# Nanobody substitutions against a DUF4286 family protein

The target is a DUF4286 family protein from Bacteroidota.

Target sequence: MILYNVTISIDENSEEKWLSWMRETHIPDVLKTNCFLECTISRIKAEEEGGKTYAIMYTCESKEKMDHYQKTFSPALQNDHNKLFAGKFAAFRTFLEVIEKFDGAR

Starting nanobody, numbered sequentially along the chain: QWQLVESGGGLVQAGGSLRLSCTASGFPISESNLGWYRQTAGNEREWVAFIGANGGTEYADSVKGRFTISRDNAKNTVYLQMNSLKPEDTAVYYCAAMHPRYLRLSWGQGTPVTVSS

All structures and binding effects here are computed, and confirming them would take experiments.

1. What happens when the binder takes S to R at position 32 and R to D at position 104? S32, in the CDR1 loop, grazes target A91, while R104, in CDR3, grazes target S9. Predicted affinity is lower than for the starting design, which remains the baseline. The variant has no reliable pose, and either change of charge could be responsible.

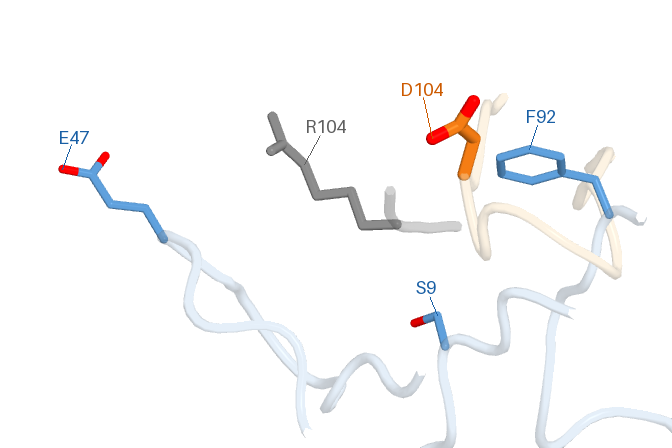
R to D at position 104, overlaid on the baseline pose, with the old side chain gray, the new one orange and target S9, E47 and F92 blue. Dashes in these pictures mark polar contacts in a single prediction; the text follows the consensus of the predictions, so the two can differ.

2. How does N to A at position 33 fare? This CDR1 asparagine lightly touches target F89, A91 and R93. The substitution is expected to reduce affinity. The binder cannot be placed with confidence, perhaps because alanine lacks an amide that could hydrogen bond to this target strand.

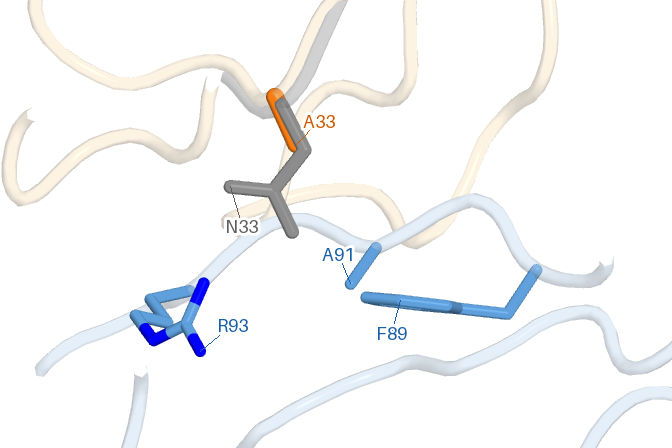
N to A at position 33, overlaid on the baseline pose beside target F89, A91 and R93.

3. What about N to D at position 54 with L to V at position 103? In CDR2, N54 hydrogen bonds to target N79 and the P75 backbone and rests against Q78. In CDR3, L103 contacts target I44 and F92, and its backbone hydrogen bonds to T53. Predicted affinity is lower, with no dependable pose. Aspartate loses a hydrogen bond donor and valine has less reach, so either might contribute.

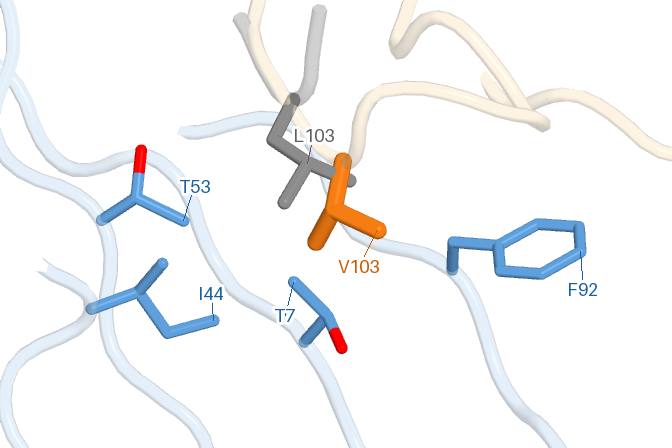
L to V at position 103, near target T7, I44, T53 and F92.

4. What follows from E to N at position 58 and P to V at position 100? E58, in CDR2, lies against target N82, K83 and A86, and P100, in CDR3, against target F92. The pair is expected to reduce affinity, and its placement is uncertain. Possible causes are losing a negative charge near target K83 or losing proline's restraint on the loop.

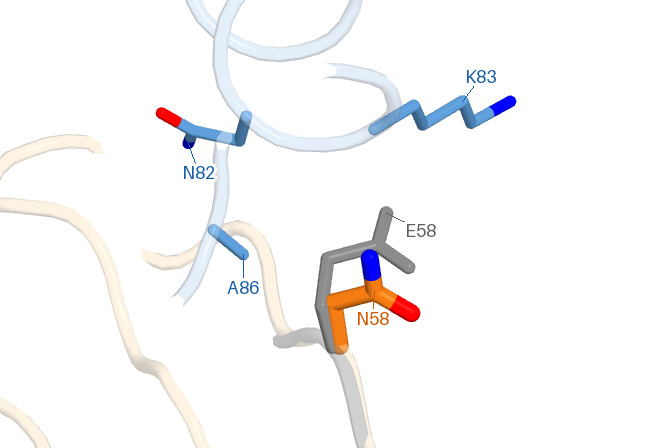
E to N at position 58, overlaid on the baseline pose near target N82, K83 and A86.

5. How do N to A at position 33 and P to V at position 100 behave together? Binder N33 skims target F89, A91 and R93, while P100 meets target F92. Predicted affinity is lower, and no clear pose emerges. The alanine is unfavorable alone, so this trial says little about valine.

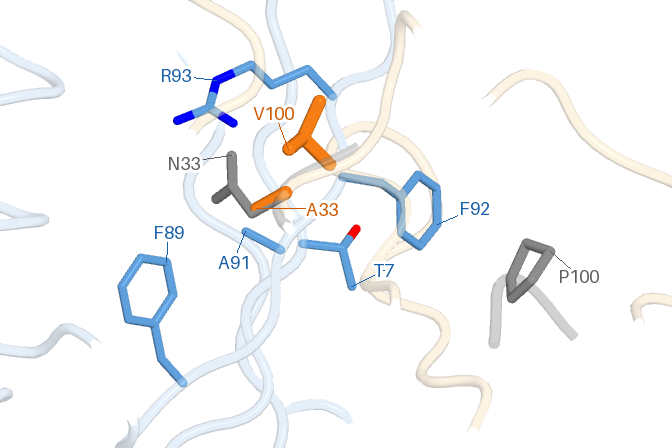
N to A at position 33 and P to V at position 100, overlaid on the baseline pose near target F89, A91, F92 and R93.

6. What does F to S at position 50 do? This CDR2 ring sits against target N82, A86 and F89. The substitution is expected to reduce affinity. There is no trustworthy pose to inspect, but a small polar serine probably cannot cover this largely nonpolar patch.

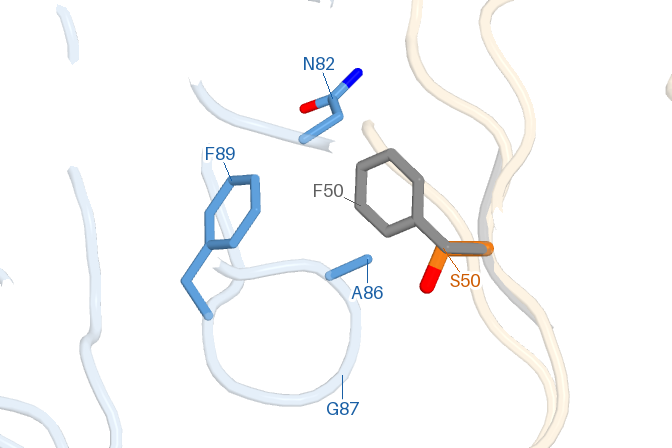
F to S at position 50, overlaid on the baseline pose by target N82, A86 and F89.

7. What if N to D at position 54 accompanies R to E at position 104? Binder N54 engages target P75, Q78 and N79, whereas R104 only brushes target S9. Predicted affinity is lower, and the binding geometry is unresolved. Both substitutions make the binder more negative, which may suit this acidic target poorly, though neither is tested alone.

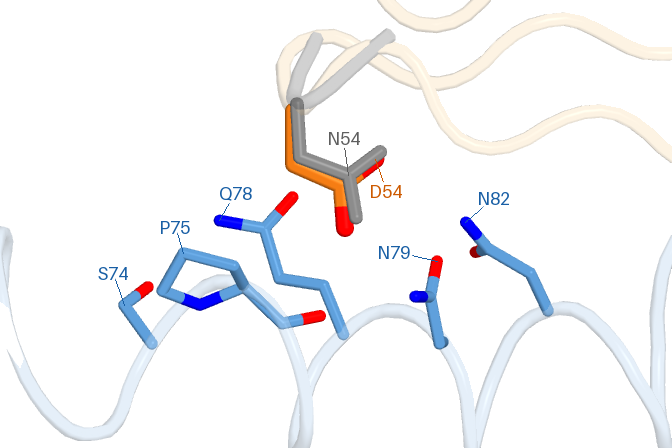
N to D at position 54, overlaid on the baseline pose beside target P75, Q78 and N79.

8. How does the binder respond to M to F at position 98 and P to F at position 100? M98, in CDR3, spans two target strands, touching T7, I8, S9, A90, A91 and F92; P100 also meets target F92. Together they are expected to reduce affinity. No convincing pose results, possibly because the added rings crowd a closely fitted surface.

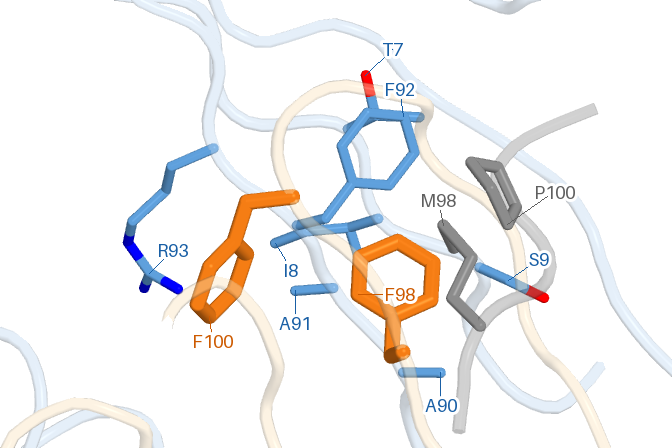
M to F at position 98 and P to F at position 100, overlaid on the baseline pose near target T7, S9, A90 and F92.

9. What comes of pairing S to R at position 32 with F to S at position 50? Binder S32 just reaches target A91, and F50 covers target N82, A86 and F89. This variant has lower predicted affinity and no reliable placement. Losing the ring could suffice, as in trial 6, leaving arginine's own effect unknown.

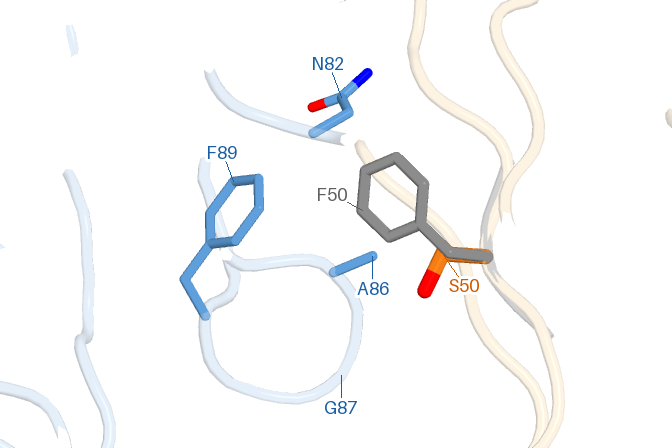
F to S at position 50, overlaid on the baseline pose near target N82, A86, G87 and F89.

10. What does A to I at position 53 do? This CDR2 alanine makes only glancing contact with target Q78. Predicted affinity is much higher, and the variant becomes the baseline. I53 rests against target R93, binder E31 gains packing and a salt bridge with that arginine, and binder N33 settles against target A90. The branched side chain may support the arginine's nonpolar stem and help CDR1 seat along the strand.

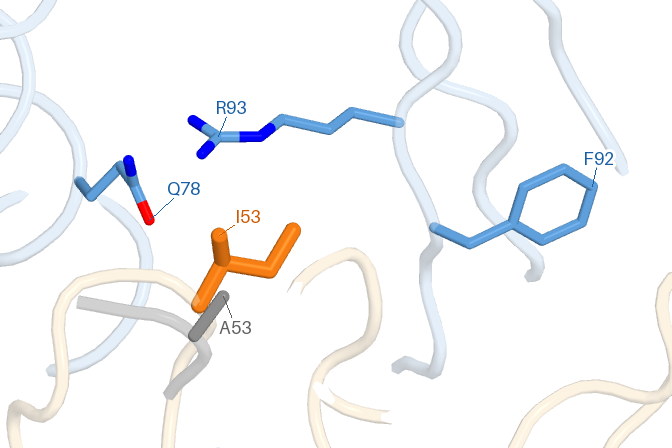
A to I at position 53, with target Q78, F92 and R93.

11. How does Y compare with N, in an N to Y substitution at position 54? In the new baseline, binder N54 hydrogen bonds to target N79 and the P75 backbone, and meets Q78 through packing and a backbone hydrogen bond. Predicted affinity is lower. Y54 hydrogen bonds to target S74 and contacts S74, P75 and Q78, but the earlier hydrogen bonds disappear. Binder M98 gains target A91, while E31 loses its hold on target R93, suggesting that the bulky ring shifts the binder.

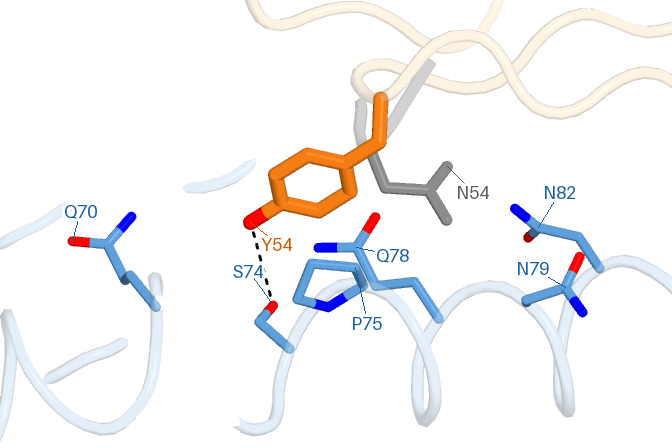
N to Y at position 54, beside target S74, P75, Q78 and N79.

12. What results from N to A at position 33 plus N to D at position 54? Binder N33 now hydrogen bonds to the backbone of target F89 and A91 and lies against A90 and A91; N54 holds target P75, Q78 and N79. The combination is expected to reduce affinity sharply. It yields no dependable pose, plausibly because both side chains stop donating hydrogen bonds, although their shares cannot be separated.

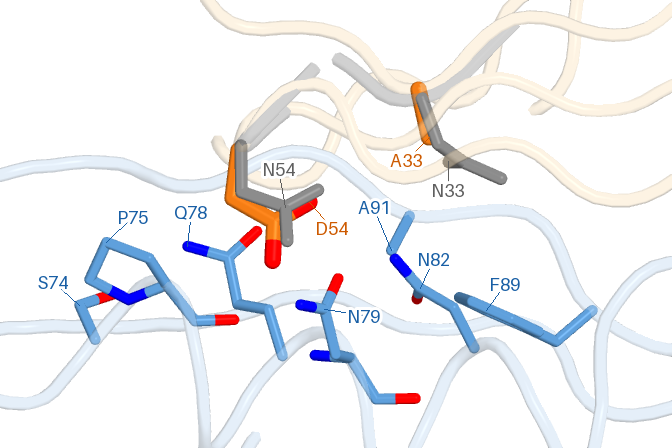
N to A at position 33 and N to D at position 54, overlaid on the baseline pose near target P75, N79, F89 and A91.

13. What about Y to H at position 102 with L to Y at position 103? In CDR3, Y102 has no persistent target contact, while L103 touches target I44 and F92 and bonds to T53 through its backbone. Predicted affinity is lower. H102 also lacks a steady partner, and Y103 keeps the backbone bond but leans on target T7 and T53 instead. Lost nonpolar packing may matter, though histidine could also affect the loop.

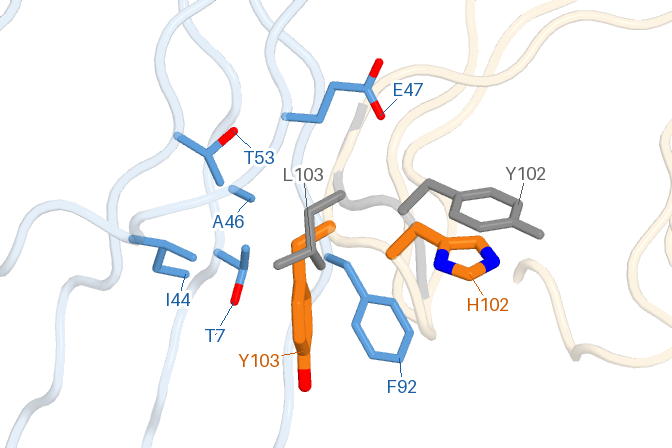
Y to H at position 102 and L to Y at position 103, near target T7, I44, T53 and F92.

14. How does I to L at position 53 fare? Binder I53 lies against target R93. Predicted affinity is much lower, and the complex cannot be modelled confidently. Since the two side chains are equal in size, shape is the likely issue: isoleucine branches nearer the backbone than leucine.

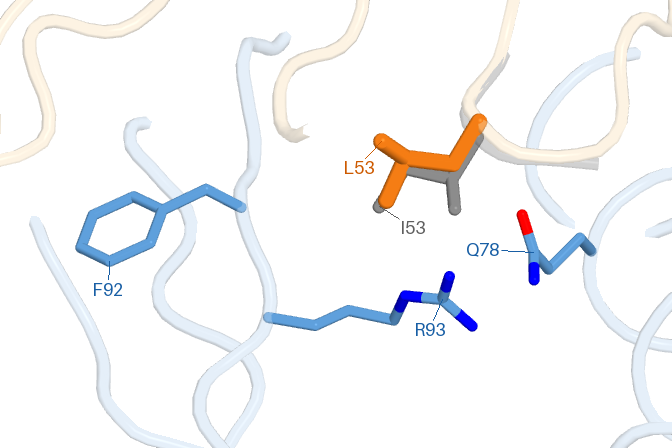
I to L at position 53, with target Q78, F92 and R93.

15. What happens with E to D at position 31 and M to L at position 98? Binder E31 holds target R93 through packing, a salt bridge and a hydrogen bond between backbones; M98 contacts target T7, I8, S9, A90 and F92. The pair is expected to enhance affinity, and both substitutions join I53 in the baseline. D31 keeps the same interactions, while L98 retains methionine's contacts and adds target A91. Shorter, less flexible side chains may be easier to hold in place, but neither can be credited alone.

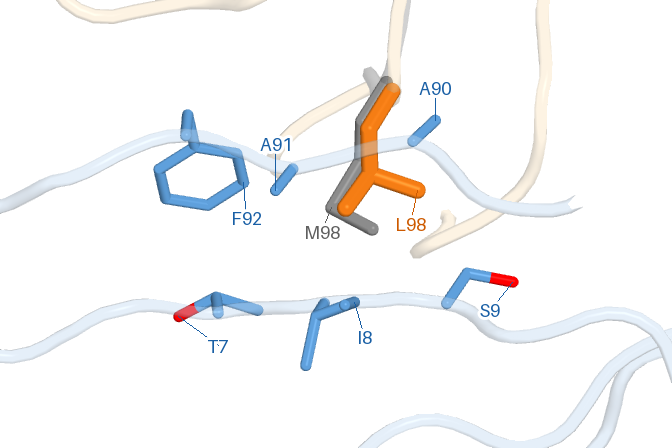
M to L at position 98, against target T7, I8, S9, A90, A91 and F92.

16. What does L to N at position 98 do? Binder L98 bridges target T7, I8 and S9 on one strand and A90, A91 and F92 on another. The substitution is expected to reduce affinity greatly. No reliable pose is available, but asparagine is close to leucine in shape, so burying its polar amide is the probable cost.

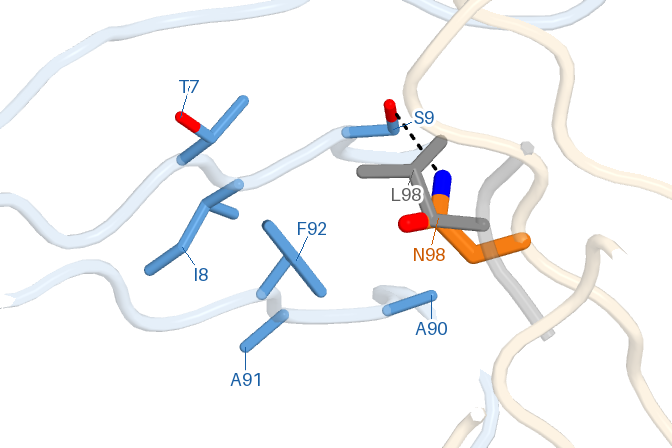
L to N at position 98, among target T7, I8, S9, A90, A91 and F92.

The best design overall comes from trial 15 and carries E to D at position 31, A to I at position 53 and M to L at position 98. Its predicted affinity is much higher than the starting design's, and its interface is modelled with moderate confidence.

Final sequence: QWQLVESGGGLVQAGGSLRLSCTASGFPISDSNLGWYRQTAGNEREWVAFIGINGGTEYADSVKGRFTISRDNAKNTVYLQMNSLKPEDTAVYYCAALHPRYLRLSWGQGTPVTVSS

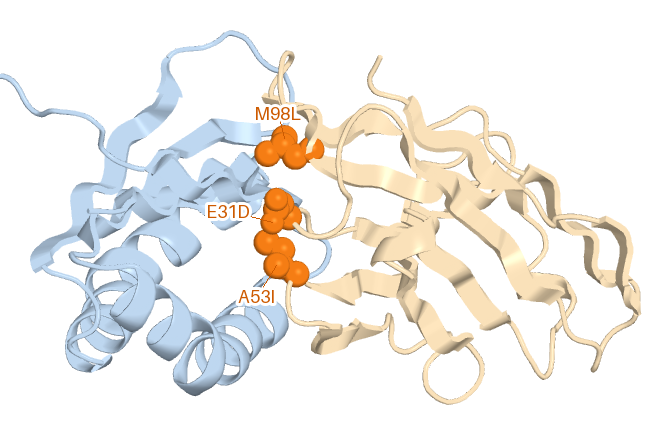
The whole final complex, with the target pale blue, the binder pale orange and side chains that differ from the start as orange spheres.

The predictions favor a binder that engages the target strand from F89 to R93. Isoleucine at binder position 53, against target R93, gives the clearest single gain. An acidic residue at position 31 pairs with the same arginine, and asparagine at position 33 hydrogen bonds to the target A91 backbone. Position 98 suits a medium-sized nonpolar side chain, with leucine spanning this strand and its neighbor in the best design.

Around that core, the favored binder keeps aromatic F50 over target N82, A86 and F89, and a small neutral amide, N54, beside the target helix at S74, P75 and Q78. It also retains framework W47 on target A86 and G87, E58 near target K83, P100 on target F92 and L103 at target T53, although no trial isolates these positions.

The predictions argue against alanine or leucine at position 53, asparagine at 98, alanine at 33, serine at 50 and tyrosine at 54. Aspartate at 54, arginine at 32, acidic residues at 104 and new aromatic rings in CDR3 also appear in variants with lower predicted affinity, but only alongside other substitutions.